# A nanobody against a Shewanella S24/S26 peptidase domain

How does a binder cover a surface where greasy side chains lie beside charges and backbone groups that need polar partners? That is the problem posed by this largely β-strand site on a Peptidase S24/S26A/S26B/S26C domain-containing protein from Shewanella.

Target sequence: MFGINLYRVAGASMQPRIPAGSFVLCMSAFHRTRLKVGEIYLFDHPRLGELIKTLVKIDSAGNLWFKGENNTSISSQGMGPIRSGRVIGKVTLIISA

Starting nanobody: QVQLVESGGGSVQAGGSLRLSCAASGSISSLDLLGWYRQAPGKQRELVAAILVGDIILYADFVKGRFTISRDNAKNTVYLQMNSLKPEDTAVYYCKAQRALLSDPPRPINYWGQGTQVTVSS

Backbone model:
């Protein structure tokens, strides 16, 4: 499906980049071969469910590693590696409350 | 619960115009996304236009200025004015609305209409 979804973020783990209460626009139509370090994605974590976090590394095996924007977030190590097939969409717009 | 009902579809010659309406059963002023999608036979449903919270308006690239999305909160109605129609615009057009709940994990509530057929003949 080529489309968009608007999400409203309750948590603080992406502050200050995404303030709690903000809306984020996610585009589901993107090229997984063009994932870019520093960008924000919505993905389906195998244990934690849907998360919005910053991509910080694509390792040599093609695994994705994510982090939050502050110390309140689960760490990259705690999240573990994420396969690109679990990426649901790219955050393209942040609308601060 | 919000129910969405599209109207205004039909057949038109290329170059013509149509205005689609989407009547909502409840207030649209509380919805965070109002939009139009379309689906041609054998193709994926694709975004046409959307109004987001803050009155931010988005259009798909293929629109190229031909369509205008708008809303009338007093009438709880979303519109799509379609001008300069082309045969490739032939599709079922769907109204979408969304409430983006403040939650962790984030959780939107989506509402969809049942669609209205638009047929553009050359």
């Amino acid at each position: 499906m080529f489309g968009i979804n608007l999400y409203r973020v309750a948590g603080a783990s992406m502050q200050p980049r995404i303030p709690a209460g903000s809306f984020v626009l996610c585009m589901s139509a993107f090229h997984r071969t063009r994932l870019k370090v520093g960008e924000i994605y919505l993905f389906d974590h195998p244990r934690l469910g849907e998360l919005i976090k910053t991509l910080v590394k694509i390792d040599s095996a093609g695994n994705l590693w994510f982090k939050g924007e502050n110390n309140t977030s689960i760490s990259s190590q705690g999240m573990g590696p994420i396969r690109s097939g679990r990426v649901i969409g790219k955050v393209t717009l942040i609308i601060s409350a | 619960q919000v129910q969405l009902v599209e109207s205004g579809g039909g057949s038109v010659q290329a170059g013509g115009s149509l205005r689609l309406s989407c009547a909502a059963s409840g207030s649209i002023s509380s919805l965070d996304l109002l939009g139009w999608y379309r689906q041609a036979p054998g193709k994926q449903r694709e975004l046409v236009a959307a109004i987001l919270v803050g009155d931010i308006i988005l259009y798909a690239d293929f629109v190229k200025g031909r369509f205008t999305i708008s809303r009338d909160n007093a009438k709880n109605t979303v519109y799509l004015q379609m001008n300069s129609l082309k045969p490739e615009d032939t599709a079922v057009y769907y109204c979408k609305a969304q409430r983006a709940l403040l939650s962790d994990p984030p959780r939107p509530i989506n509402y969809w209409g049942q669609g209205t057929q638009v047929t553009v003949s050359s």

Residues are numbered sequentially along each chain, not by an antibody scheme. All structures here are computed, and every outcome is an assessment of a modelled interface rather than a measurement. Each mutant is made from the running best, initially the starting nanobody, and compared with it. Substitutions are always in the binder.

## CDR3 along the target's strands

Problem: What do Lys96Ile and Ala100Ile do in CDR3?

Solution: The mutant ranks far lower and is dropped. Lys96 hydrogen-bonds to target Asn5 and the Ile4 backbone, while Ala100 rests against target Tyr7 and Phe23. Isoleucine cannot make those side-chain bonds and may crowd alanine's space, but the mutant cannot be placed reliably, so both explanations are inferences.

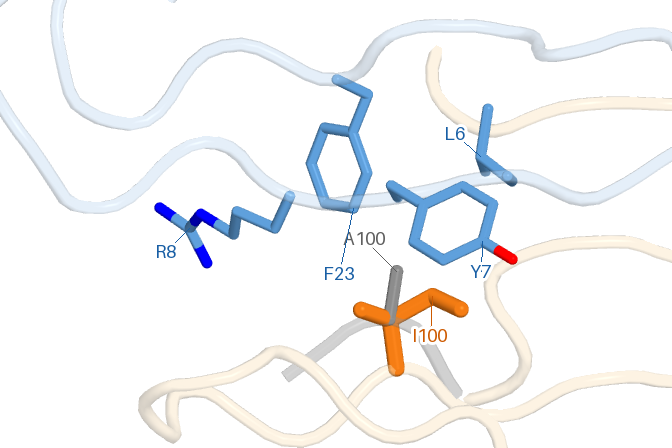
Ala100Ile near target Tyr7 and Phe23, with the old side chain gray, the new one orange and target residues blue. Each close-up shows one of several predicted models, with close polar atoms joined by dashes; the text follows the consensus of the predictions, so the two can differ.

Problem: How do the CDR3 substitutions Leu102Asn and Pro106Val fare?

Solution: They are predicted to weaken binding greatly, so the start stands. Position 102 trades packing against target Arg8 and Ala10 for a hydrogen bond to Arg8. Val106 only grazes target Tyr7 and Glu50, whereas proline lies against Tyr7. Neighbouring binder residues gain contacts with target Glu50, including a salt bridge from Arg107, but packing with target Gly3 and Leu93 disappears.

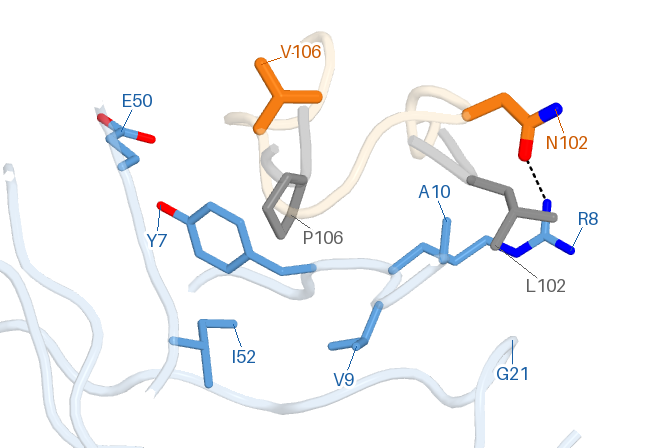
Pro106Val and Leu102Asn with target Tyr7, Arg8, Ala10 and Glu50.

Problem: What follows from Leu33Met in CDR1 with Asp104Glu, Pro106Val and Pro108Thr in CDR3?

Solution: This mutant ranks higher and becomes the running best. Met33 keeps target Ile4 and adds Leu6. Where aspartate skims target Ala10 and Gly11, the longer Glu104 forms a salt bridge with target Lys53. Val106 now nestles among target Tyr7, Glu50 and Ile52, with a backbone hydrogen bond to Glu50. Binder Pro105 settles against target Gly49 and Glu50, and Thr108 retains target Tyr7. Unlike proline, valine has a backbone NH to offer, but its looser fit in the previous mutant suggests that context matters. No single substitution can take the credit.

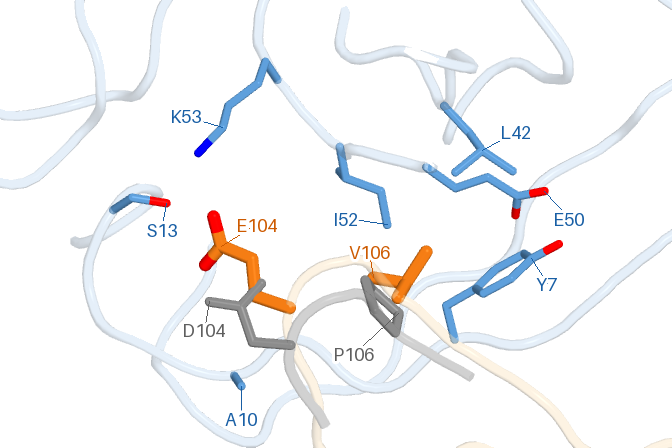
Pro106Val and Asp104Glu with target Tyr7, Glu50, Ile52 and Lys53.

## The patch around target Phe23 and Leu25

Problem: What is the effect of Asp32Asn in CDR1 and Leu101Pro in CDR3?

Solution: The pair is predicted to be neutral and is not kept. Asn32 leans on target Phe23 as aspartate does, and position 101 still only brushes target Arg8. Binder Ser103 gains backbone hydrogen bonds to target Arg8 and Ala10, perhaps offset by Met33 losing target Leu6 and Leu52 losing target Ile95.

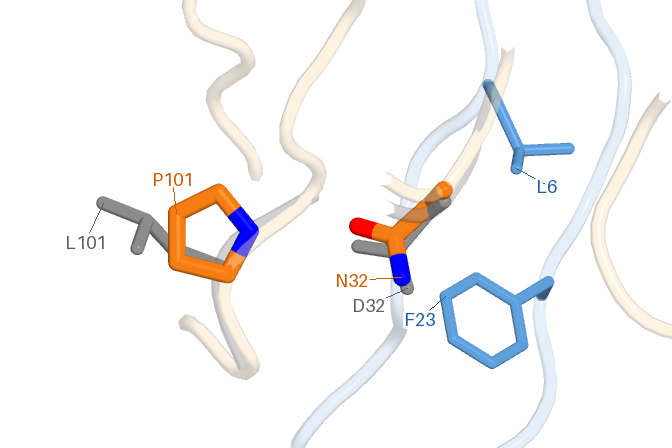
Asp32Asn and Leu101Pro with target Leu6 and Phe23.

Problem: How does CDR2 respond to Leu52Glu and Leu58Asn?

Solution: The mutant ranks far worse and is discarded. Leu52 covers target Leu25 and Ile95, and Leu58 lightly touches target Ile4 and Leu25. No dependable complex emerges with the replacements, plausibly because charged and polar groups would shed water without finding partners on this greasy patch.

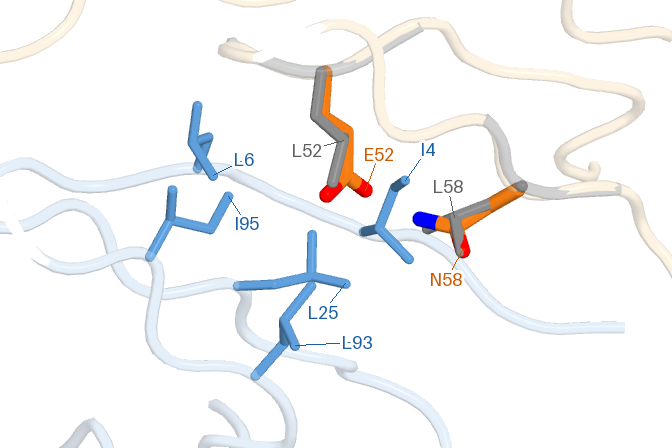
Leu52Glu and Leu58Asn, overlaid on the earlier design's pose, near target Ile4, Leu25 and Ile95.

## The CDR3 loop and its flanks

Problem: Do Ser103Gly and Thr108Lys in CDR3 change the ranking?

Solution: It stays about level, and neither is carried forward. Gly103 makes a backbone hydrogen bond to target Arg8, which serine hardly reaches. Lys108 keeps target Tyr7 and adds Asn5, and binder Glu104 hydrogen-bonds to target Ser13. The contacts do not explain why these additions bring no gain.

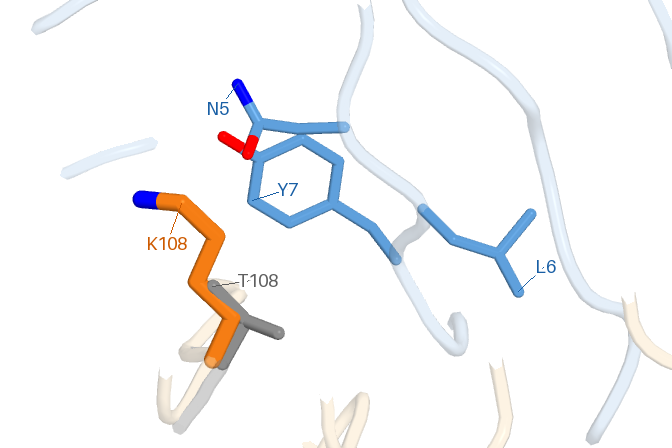
Thr108Lys beside target Asn5, Leu6 and Tyr7.

Problem: What about Leu101Met and Leu102Trp, side by side in CDR3?

Solution: Predicted binding is essentially unchanged, so the running best stays. Met101, like leucine, scarcely meets target Arg8. Trp102 keeps target Arg8 and Ala10 and extends to Gly21, suggesting room for a large ring but little reward for it.

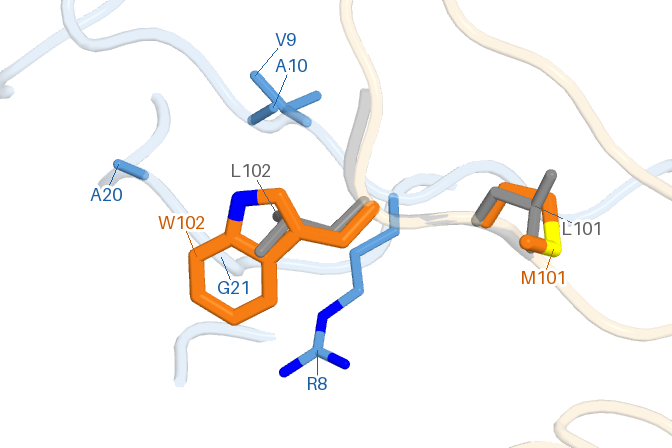
Leu102Trp and Leu101Met with target Arg8, Ala10 and Gly21.

Problem: Where do Leu101Asp and Val106Leu in CDR3 leave the design?

Solution: It ranks far lower, and both are rejected. Leu101 is marginal to target Arg8, whereas Val106 fits against target Tyr7, Glu50 and Ile52. The mutant's placement is uncertain. Leucine may be the wrong shape for valine's niche, or the new charge may disturb the loop.

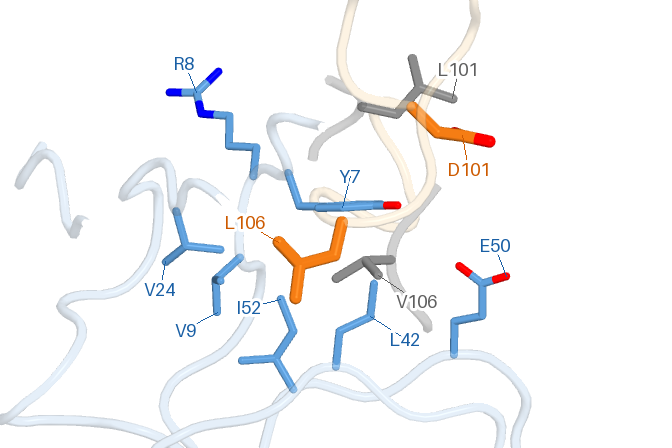
Val106Leu and Leu101Asp, superimposed on the earlier design's pose, with target Tyr7, Arg8, Glu50 and Ile52.

Problem: What comes of Leu31Phe in CDR1 and Asn110Asp in CDR3?

Solution: Together they are predicted to strengthen binding, and both join the running best. Position 31 has no persistent target contact before or after. Position 110 loses its faint touch on target Asn5, and binder Gln98 stops packing against that residue. These contacts do not account for the gain.

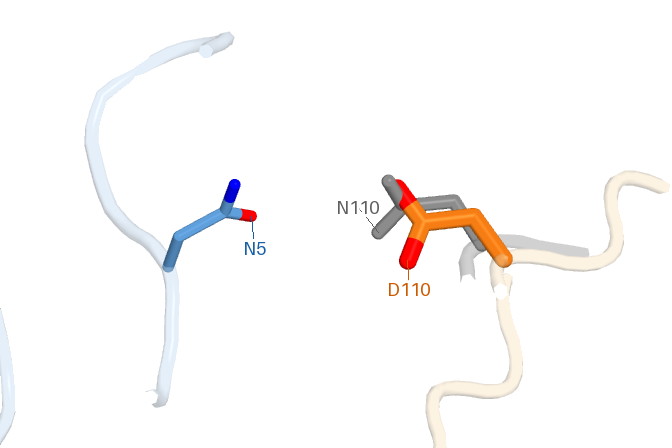
Asn110Asp shown with target Asn5.

## Around target Arg8 and Glu50

Problem: How do Leu101Phe and Val106Ala in CDR3 compare with the running best?

Solution: They rank worse and are left behind. Phe101 remains at the fringe of target Arg8. Ala106 preserves the Tyr7 contact and the backbone bond to Glu50 on the target, but loses packing against Glu50 and Ile52. Although binder Val53 and Gln98 gain contacts, the smaller side chain probably leaves this niche underfilled.

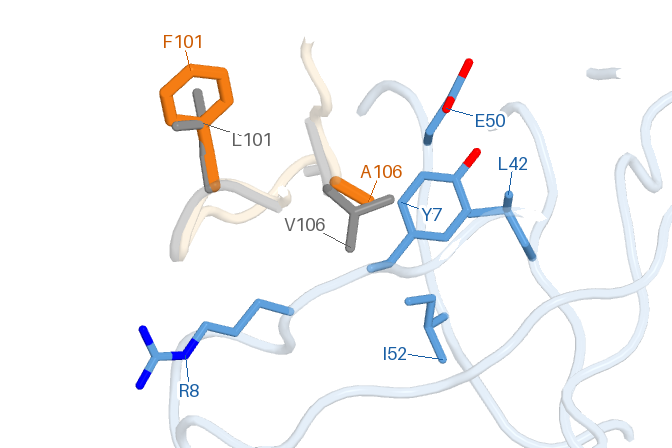
Val106Ala and Leu101Phe with target Tyr7, Arg8, Glu50 and Ile52.

Problem: What happens when CDR3 takes Leu102Val and Pro105Ile?

Solution: The pair is predicted to be strongly deleterious and is dropped. Leu102 lies against target Arg8 and Ala10, and Pro105 against target Gly49 and Glu50. The mutant yields no trustworthy arrangement. Losing proline's ring may loosen the loop, though valine could also contribute.

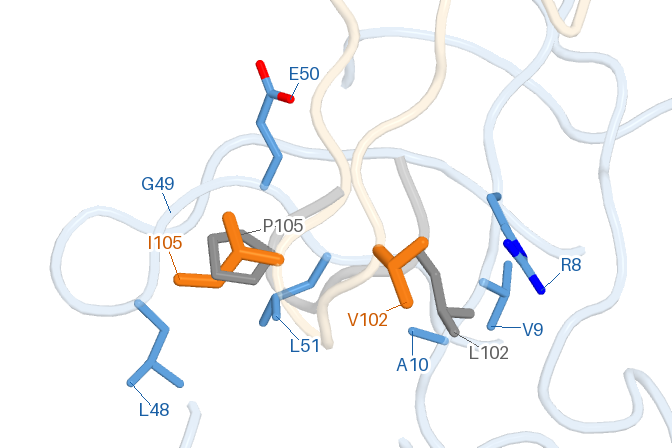
Pro105Ile and Leu102Val with target Arg8, Ala10, Gly49 and Glu50.

Problem: How does Gly54Tyr in CDR2 combine with Leu101Tyr, Ser103Gly and Val106Pro in CDR3?

Solution: The combination ranks far worse, leaving the running best in place. Tyr54 gains a contact with target Ile95, while positions 101 and 103 stay peripheral. Pro106 keeps only target Tyr7, losing Ile52 and Glu50, backbone bond included. Binder Pro105 also loses target Gly49, and Leu52 loses target Leu25. Proline's missing NH is a likely contributor, though it is not tested alone.

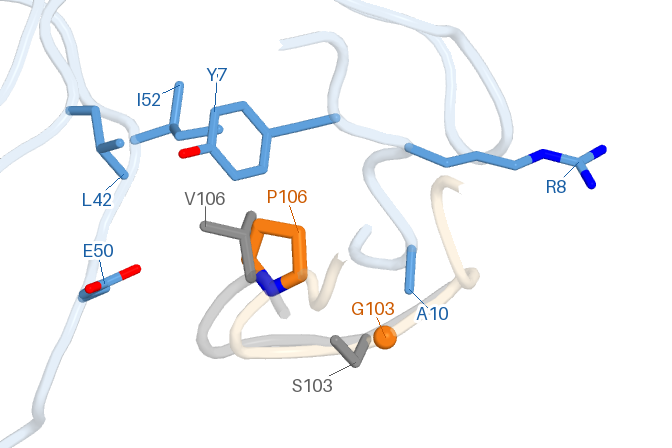
Val106Pro and Ser103Gly with target Tyr7, Arg8, Glu50 and Ile52.

Problem: What do Leu102Asn and Ser103Gln do in CDR3?

Solution: They are predicted to be beneficial, giving a new running best. Asn102 sits against target Arg8 and Ala10 as leucine does, and Gln103, like serine, only skims them. Binder Leu52 loses target Leu25, so the contacts leave the gain unexplained. Leu102Asn also appears in an earlier, much lower-ranked mutant, which shows how little a pair reveals about either member.

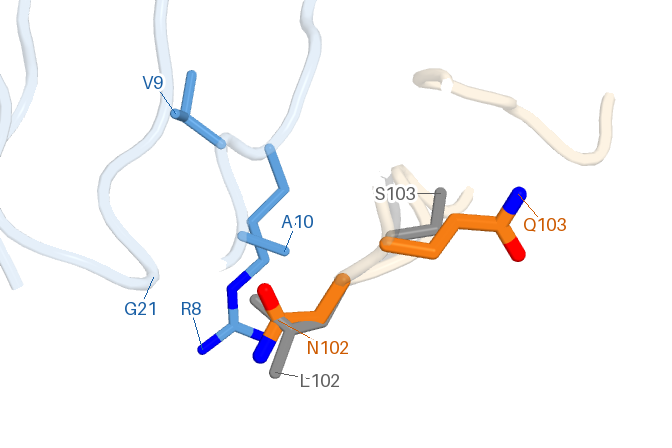
Leu102Asn and Ser103Gln with target Arg8, Val9, Ala10 and Gly21.

## Across the site, from target Asn5 to Lys53

Problem: What results from Lys96His and Pro105Leu in CDR3?

Solution: Binding is predicted to weaken sharply, and neither is kept. The shorter His96 loses lysine's hydrogen bond to target Asn5 and finds no steady partner. Leu105 merely grazes target Leu48, Gly49 and Glu50, where proline fits against the latter two, and binder Glu104 loses target Leu51. Either substitution could be responsible.

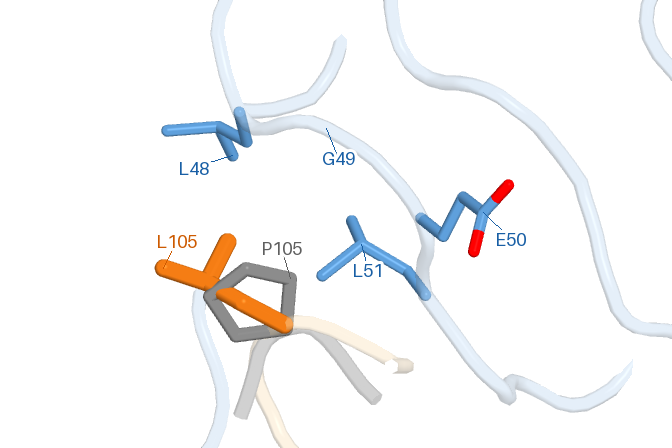
Pro105Leu beside target Leu48, Gly49, Glu50 and Leu51.

Problem: How does Asp32Asn in CDR1 fare alongside Gln103Gly in CDR3?

Solution: This mutant ranks far lower and is set aside. Asp32 contacts target Phe23 and Gln103 brushes target Arg8 and Ala10, but their replacements cannot be positioned with confidence. Asn32 and Gly103 each occur in earlier neutral mutants, so the combination or the changed background may be at fault.

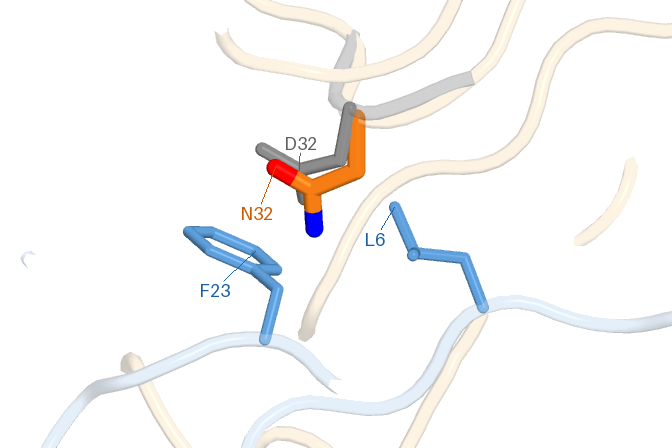
Asp32Asn, overlaid on the earlier design's pose, with target Leu6 and Phe23.

Problem: What do Met33Arg in CDR1, Val53Arg in CDR2, and Leu101Phe and Glu104Gly in CDR3 do together?

Solution: They are predicted to be highly deleterious, and the running best stands. Met33 covers target Ile4 and Leu6, Val53 covers target Phe23 and Ile95, and Leu101 hardly meets the target. Glu104 touches target Leu51 and pairs with Lys53. No reliable complex is found, plausibly because the arginines bring charge to nonpolar surfaces while glycine removes the salt bridge.

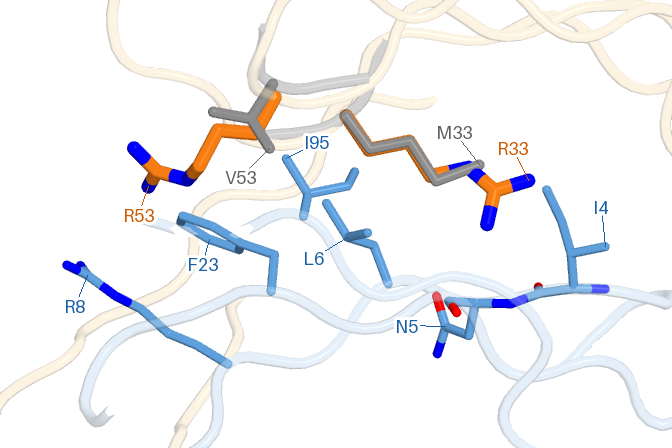
Met33Arg and Val53Arg, superimposed on the earlier design's pose, with target Ile4, Leu6, Phe23 and Ile95.

## The whole interface

The overall best design carries Leu31Phe, Leu33Met, Leu102Asn, Ser103Gln, Asp104Glu, Pro106Val, Pro108Thr and Asn110Asp. It ranks far higher than the start, and its interface is predicted with confidence.

Final sequence: QVQLVESGGGSVQAGGSLRLSCAASGSISSFDMLGWYRQAPGKQRELVAAILVGDIILYADFVKGRFTISRDNAKNTVYLQMNSLKPEDTAVYYCKAQRALNQEPVRTIDYWGQGTQVTVSS

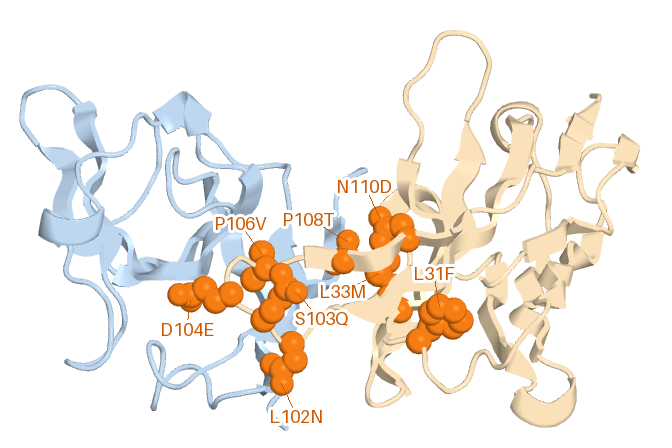
The final complex, with the target pale blue, the binder pale orange and side chains that differ from the start as orange spheres.

The predictions favor a CDR3 that follows the target from Gly49 to Lys53. That means an acid long enough to reach Lys53 at binder position 104, proline at 105, and valine at 106, which combines compact packing with a backbone hydrogen bond. They also favor keeping Lys96 and Gln98 as polar partners for target Asn5, and the small Ala100 against target Tyr7, Arg8 and Phe23.

Nonpolar side chains at binder positions 33, 53, 56 and 58 suit the target patch of Ile4, Leu6, Phe23, Leu25 and Ile95, while framework Tyr37, Arg45 and Trp112 meet target Phe2. Binder positions 101, 102, 103 and 108 accept varied side chains in some combinations.

The predictions argue against adding charge over the greasy patch, replacing Lys96 or Pro105, and putting alanine, leucine or proline at 106. Each preference is inferred from substitutions made together, so it may shift when neighbouring residues change.